User: The target is an anti-sigma factor antagonist from Alphaproteobacteria.

Target sequence: MNMTEEMRGEVLVLRLAEARLDASKAPALREELIRRVEAGHDRIVLDLSATEFMDSSGLGALVSGLKRMGARGTLAIAGAQGAVARLFQLTRMDRVFALHPSTDAALAQFGV

Starting nanobody, numbered sequentially: EVQLVESGGGLVQAGGSLRLSCVASGITLRDSINAWYRQPPGNERDWVATILDDVTVYADSVKGRFTVSRDNAKNTLYLQMNSLEPEDTATYYCWDFSGNIWGQGTLVTVSS

Computed backbone of the complex, before any changes:
Amino acid sequence: MNMTEEMRGEVLVLRLAEARLDASKAPALREELIRRVEAGHDRIVLDLSATEFMDSSGLGALVSGLKRMGARGTLAIAGAQGAVARLFQLTRMDRVFALHPSTDAALAQFGV
Amino acid sequence: EVQLVESGGGLVQAGGSLRLSCVASGITLRDSINAWYRQPPGNERDWVATILDDVTVYADSVKGRFTVSRDNAKNTLYLQMNSLEPEDTATYYCWDFSGNIWGQGTLVTVSS
């Protein structure tokens, strides 16, 4: 999985370098998110600005990570654009995830 | 060949309950995102609820009163509607994201 990570204060920033999040990539993304939640990260920003396409498999991976965090954690989505932003809107998963135009905007919500 | 068929609509008094069904053929609901929408008379189609795997999300106007569920063995999406109000009067449609297909709708009328 092409992804970088960085701590910004207590917030883990994950920057995805995958152009497509479909059935071929969704299992790896699910595993990476769950691993970090289980390691104790409860404030995560996932930057999707490099992602050009996502389908229901990719969205399912994000949902799995969110469910693992529970009510006390936050999984913020940053930089979703084009077809990816439209997927959140059409499915109304924009009601489930906190969406931000950029990682900097998401970090501001955490006070970072 | 691909179809979504809603049923279960009808006339009910305020405070009552109805259960809507949406039977899918030609597609498999388990692999997709499914939703219920409704169109009140003279108004635009409004989102009601979405289900992906076992995660559900609801419009604020129906939260706590409506429950969406899916029976994968029967390839059927359900909407349980409790504590119905006259404002819930609408034609209810089911939707499948992967097939981008709508049912023909089932009319629900809630009398005061």

Advisor: Every structure and binding outcome here is a prediction from modeling, not a measurement.

User: The first round is Arg30→Ser + Val55→Asn. The binder's Arg30, in CDR1, has no stable target contact, while Val55, in CDR2, rests against the target's Val63 and Lys67. What happens?

Advisor: Predicted affinity falls, and no reliable pose emerges. Polar Asn may suit that greasy patch poorly, though either edit could be responsible.

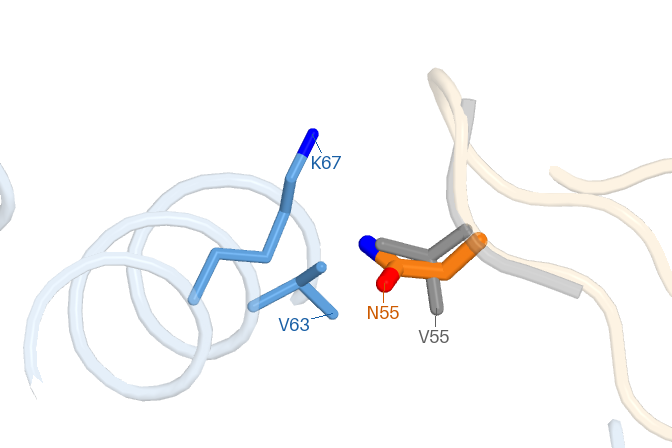
Val55→Asn beside Val63 and Lys67, with the old side chain gray, the new one orange and target residues blue. Only one of the repeated predictions is pictured each time, with dashes for its possible hydrogen bonds; the text goes by what most predictions agree on, which may be fewer bonds.

User: What about Phe97→Leu in CDR3? The ring lies against the target's Leu87 and Thr91.

Advisor: Predicted binding is about the same, so Phe stays. Leu keeps only the Leu87 contact, suggesting that an aromatic ring is dispensable.

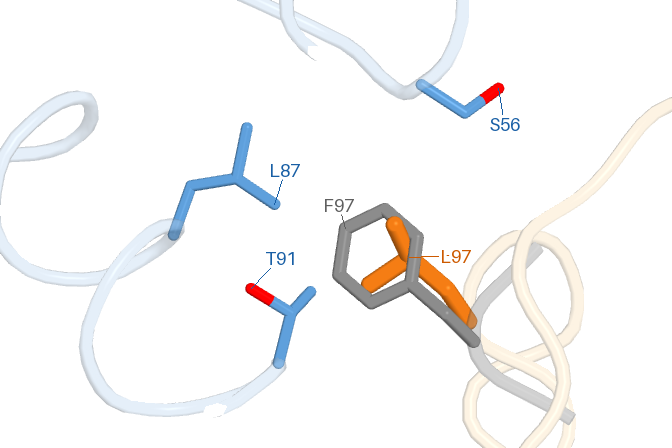
Phe97→Leu with the target's Ser56, Leu87 and Thr91.

User: And Tyr58→Phe in CDR2, where Tyr just grazes the target's Arg95?

Advisor: The edit is computed to be neutral and is dropped. Phe grazes Arg95 too, so the hydroxyl seems to add little.

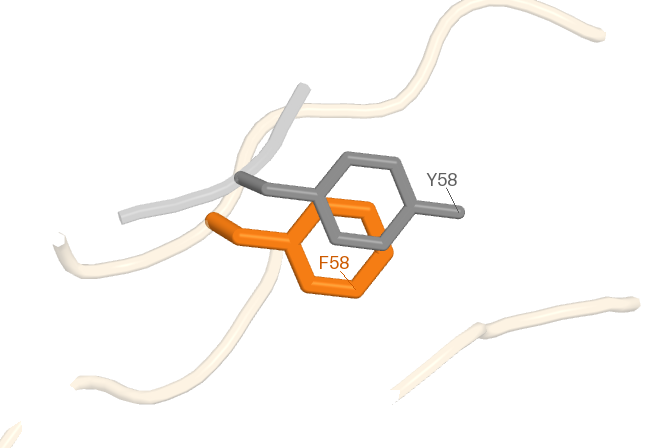
Tyr58→Phe, with no target residue close enough to draw.

User: Next is Leu52→Ile + Ala59→Val, both in CDR2. Leu52 nestles against the target's Leu59, Val63 and Met93, and Ala59 brushes Arg95.

Advisor: Predicted affinity holds level, and the baseline stands. Ile52 meets Leu59 and Gly60, Val59 still brushes Arg95, and the binder's Thr50 picks up Met93. The nonpolar contacts appear to be redistributed without net gain.

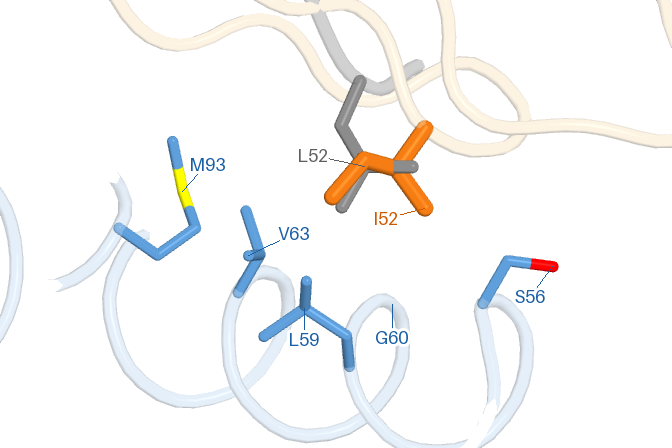
Leu52→Ile with the target's Leu59, Gly60, Val63 and Met93.

User: How does Val57→Phe fare? This CDR2 valine sits against the target's Arg95 and Val96.

Advisor: It is expected to hurt, and the complex cannot be modeled with confidence. The ring is probably too bulky for the space.

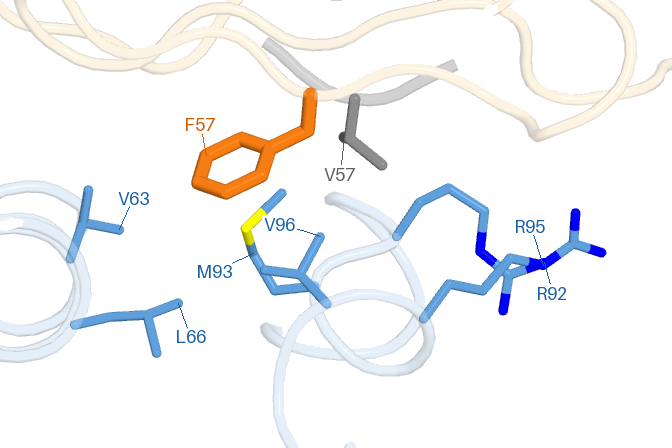
Val57→Phe near the target's Met93, Arg95 and Val96.

User: Take Thr50→Asp + Asp54→Glu in CDR2. Thr50 hydrogen-bonds to the backbone of the target's Thr91, and Asp54 forms a salt bridge with Lys67.

Advisor: Predicted affinity falls sharply, with no dependable pose. Asp50 may bury a charge, or the longer Glu54 may misalign the salt bridge; the pair cannot tell us which.

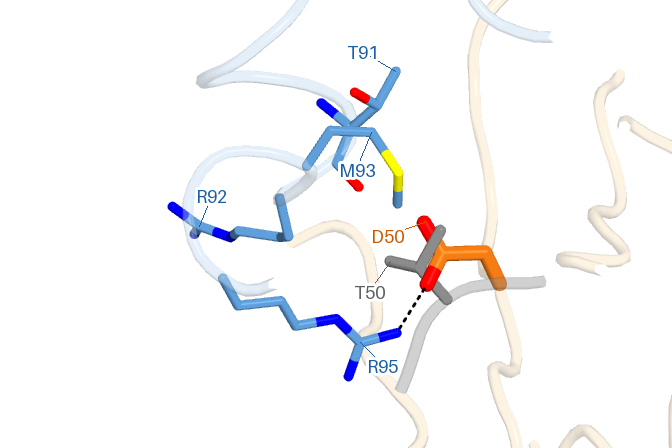
Thr50→Asp near the target's Thr91, Arg92 and Met93.

User: What of Ile33→Ser + Val55→Trp? Ile33, in CDR1, contacts the target's Ser56 and Thr91, and Val55 contacts Val63 and Lys67.

Advisor: The pair is computed to be strongly unfavorable, and its pose is uncertain. Ser may give up useful nonpolar contact, Trp may crowd the target's helix, or both.

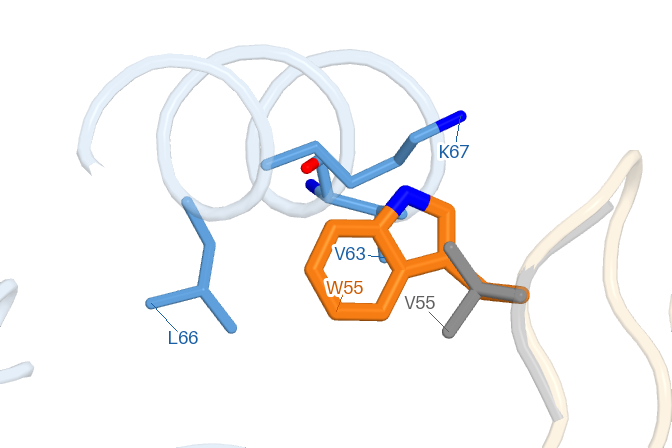
Val55→Trp laid onto the earlier design's pose, beside the target's Val63, Leu66 and Lys67.

User: Then comes Ser98→Glu in CDR3, where Ser only skims the target's Ser56.

Advisor: This is predicted to improve binding and becomes the baseline. Glu98 lies against Ser56 and hydrogen-bonds to both its side chain and backbone, while the binder's Ile33 gains a backbone hydrogen bond to it. These bonds apparently outweigh the like charge of the target's nearby Asp55.

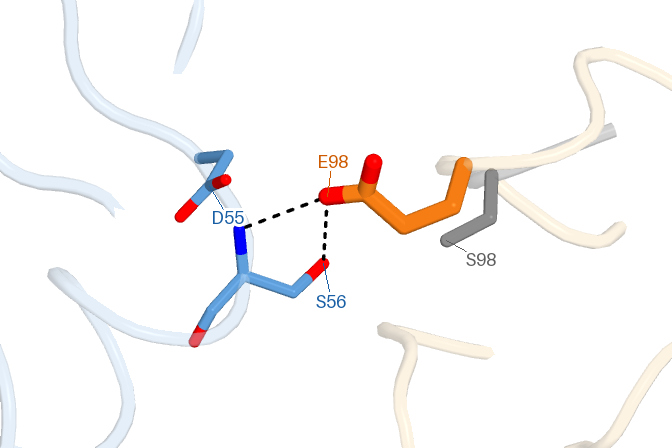
Ser98→Glu with the target's Asp55 and Ser56.

User: Now Asp54→Ser + Glu98→Gln. Asp54 pairs with the target's Lys67, and Glu98 grips Ser56 close to Asp55.

Advisor: Predicted affinity falls. Ser54 offers Lys67 a hydrogen bond in place of the salt bridge. Gln98 still bonds to Ser56 but no longer to its backbone, and Ile33's bond disappears. Either lost charge could matter.

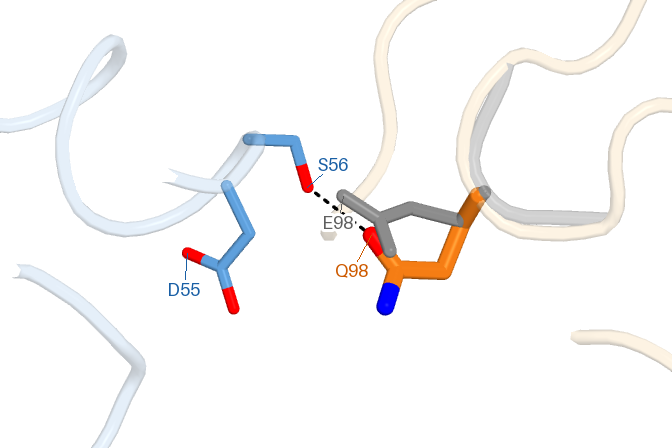
Glu98→Gln with the target's Asp55 and Ser56.

User: How about Phe97→Val + Glu98→His? Phe97 covers the target's Leu87 and Thr91, and Glu98 has its hydrogen bonds to Ser56.

Advisor: Together they are expected to hurt badly. Val97 hardly reaches Ser56, Leu87 or Thr91. His98 contacts and hydrogen-bonds to Ser56 but misses its backbone, and Ile33's bond goes too. Thinner packing and fewer bonds may both contribute.

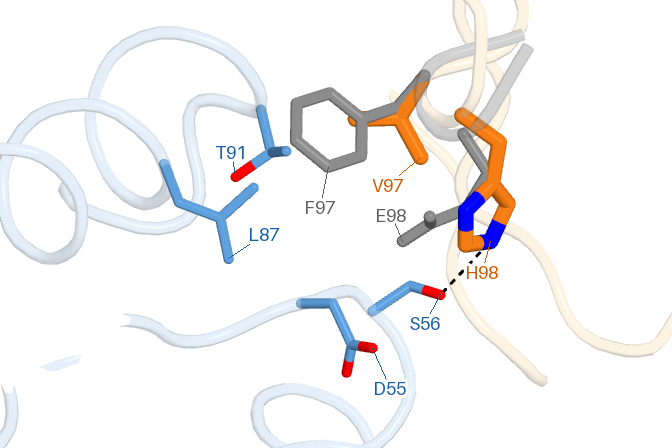
Phe97→Val + Glu98→His with the target's Asp55, Ser56, Leu87 and Thr91.

User: Consider Asp53→Asn + Val57→Thr in CDR2. Asp53 brushes the target's Gly60, and Val57 leans on Arg95 and Val96.

Advisor: Predicted binding hardly moves, so neither is kept. Asn53 skims Gly60 and Val63, and Thr57 meets Arg92 and Val96, probably fitting because it is shaped like Val. Ile33's bond to Ser56 is lost here too, so that bond alone seems not to be decisive.

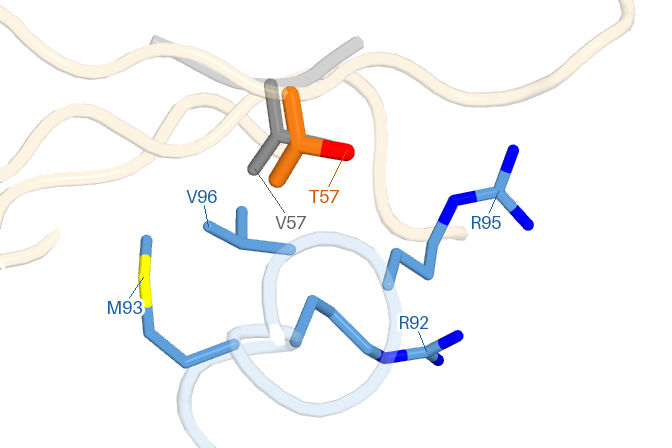
Val57→Thr with the target's Arg92, Arg95 and Val96.

User: What does Trp95→Leu do? In this baseline, the CDR3 tryptophan makes only glancing contact with the target's Leu90.

Advisor: It is predicted to impair binding. Leu95 finds no lasting contact, the binder's Phe97 loses the target's Leu87, and Ile33 loses its bond to Ser56. Trp may therefore brace neighboring binder residues.

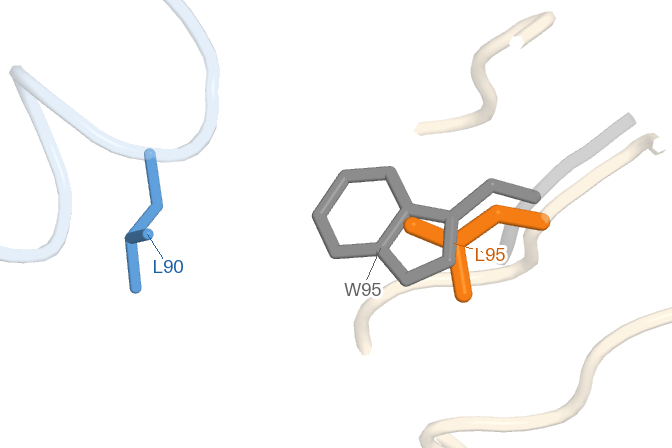
Trp95→Leu with the target's Leu90.

User: And Val55→Ile + Glu98→Trp? Val55 now touches the target's Val63, Lys67 and Val96, while Glu98 bonds to Ser56.

Advisor: Predicted affinity falls steeply, leaving no trustworthy pose. Trp cannot accept hydrogen bonds as a carboxylate does, and Ile may crowd its site, but their effects are not separated.

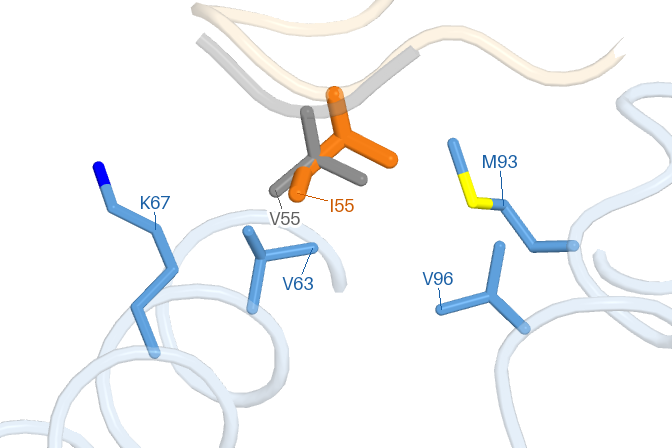
Val55→Ile near the target's Val63, Lys67 and Val96.

User: Tyr58→Phe returns, this time alongside Glu98. Tyr still just grazes the target's Arg95.

Advisor: Again the computed effect is negligible, and Tyr stays. Phe makes the same light contact, consistent with an unimportant hydroxyl.

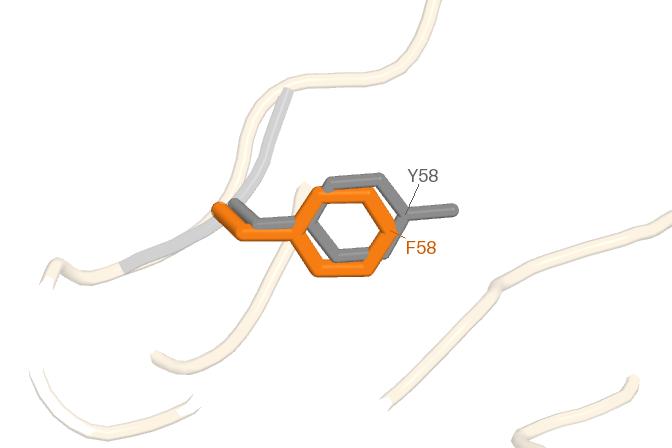
Tyr58→Phe, with no target residue within drawing range.

User: Next, Asp53→Glu + Phe97→Leu. Asp53 skims the target's Gly60, and Phe97 lies on Leu87 and Thr91.

Advisor: Predicted affinity rises, and both edits join the baseline. The longer Glu53 reaches the target's Arg30 for a salt bridge, while Leu97 keeps Leu87. Phe97→Leu alone was neutral, which hints at Glu53, but that comparison used an earlier baseline.

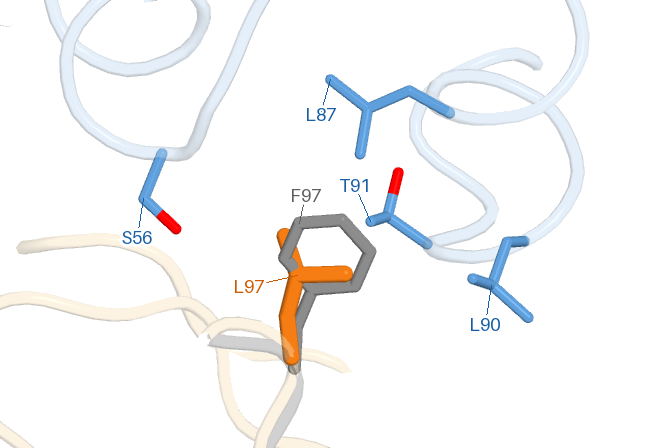
Phe97→Leu with the target's Leu87, Leu90 and Thr91.

User: What about Ile33→Val? Ile33 touches the target's Ser56, Leu59 and Thr91, with a backbone hydrogen bond to Ser56.

Advisor: It is computed to be favorable and is carried forward. Val keeps the hydrogen bond but packs only against Thr91. The contacts do not explain the gain; perhaps the smaller side chain eases a tight fit.

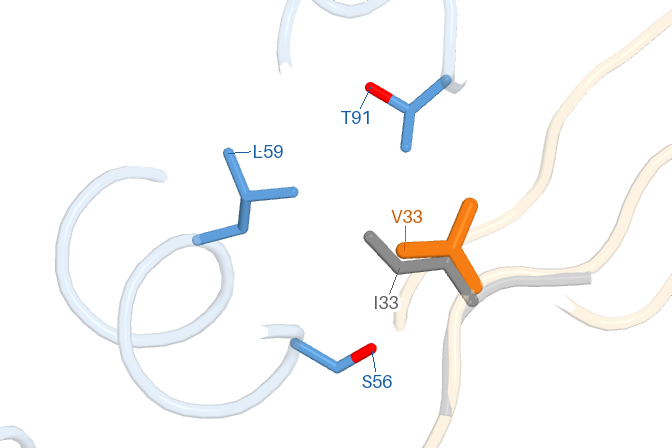
Ile33→Val with the target's Ser56, Leu59 and Thr91.

User: And Glu53→Gln, at the residue salt-bridged to the target's Arg30?

Advisor: Predicted affinity is essentially unchanged, so Glu remains. Gln loses the bridge and lightly touches Gly60, Val63, Ser64 and Lys67. The charge thus looks optional, which casts doubt on the bridge as the source of the earlier gain.

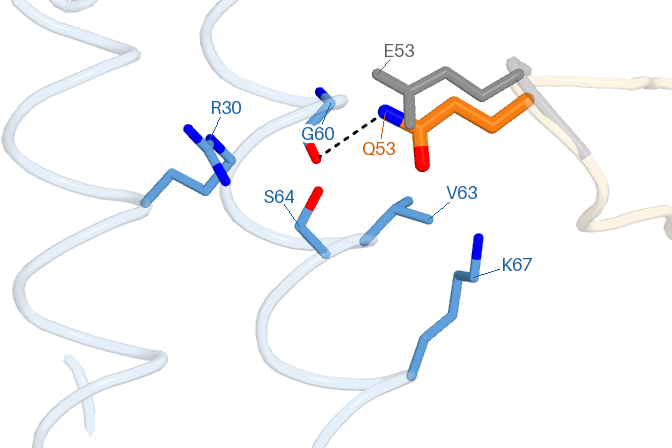
Glu53→Gln with the target's Arg30, Gly60, Val63, Ser64 and Lys67.

User: How does Leu52→Arg do? Leu52 sits against the target's Leu59 and Val63.

Advisor: It is predicted to impair binding severely, and no credible pose is found. A long, charged side chain probably cannot settle into this hydrophobic patch.

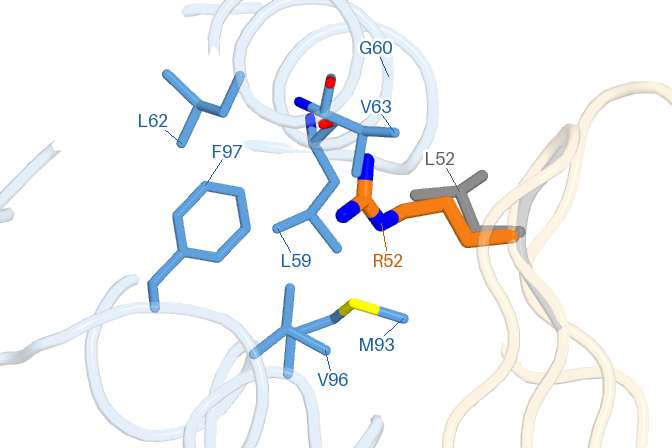
Leu52→Arg laid onto the earlier design's pose, near the target's Leu59, Val63 and Met93.

User: Which design comes out best?

Advisor: The baseline carrying Ile33→Val + Asp53→Glu + Phe97→Leu + Ser98→Glu. It is predicted to bind far better than the start, with a confidently modeled interface.

Its sequence is: EVQLVESGGGLVQAGGSLRLSCVASGITLRDSVNAWYRQPPGNERDWVATILEDVTVYADSVKGRFTVSRDNAKNTLYLQMNSLEPEDTATYYCWDLEGNIWGQGTLVTVSS

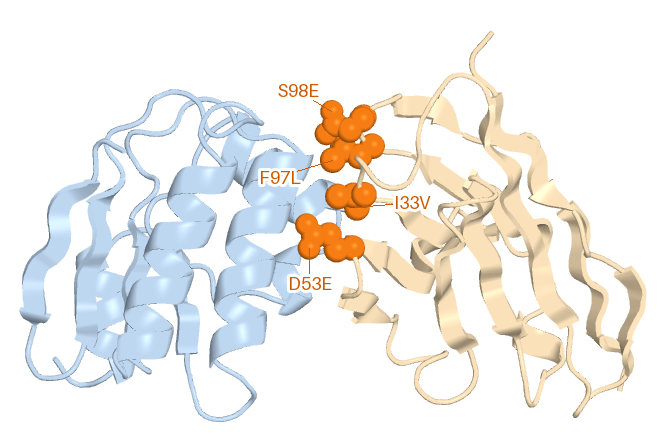
The whole final complex, with the target pale blue, the binder pale orange and side chains that differ from the start as orange spheres.

User: So what does this target want from a binder?

Advisor: The predictions favor modest nonpolar side chains against its helices: binder Val33 on the target's Thr91, Leu52 on Leu59 and Val63, Val55 on Val63, Val57 on Arg95 and Val96, and Leu or Phe at 97 on Leu87. Larger Trp95, by Leu90, seems worth keeping as a brace.

Among polar contacts, they most clearly favor Glu98 bonding to the target's Ser56. Binder Thr50 on the Thr91 backbone and Asp54 on Lys67 also look worth preserving, though they changed only in paired edits. Framework Trp47 and Asp60 both engage the target's Arg95 but were never varied. Position 53 accepts Glu or Gln, and 58 accepts Tyr or Phe.

The predictions argue against Arg at binder position 52, Phe at 57 and Leu at 95. Every design replacing Val55 or Glu98 also has lower predicted affinity, though always with a second edit sharing the possible blame.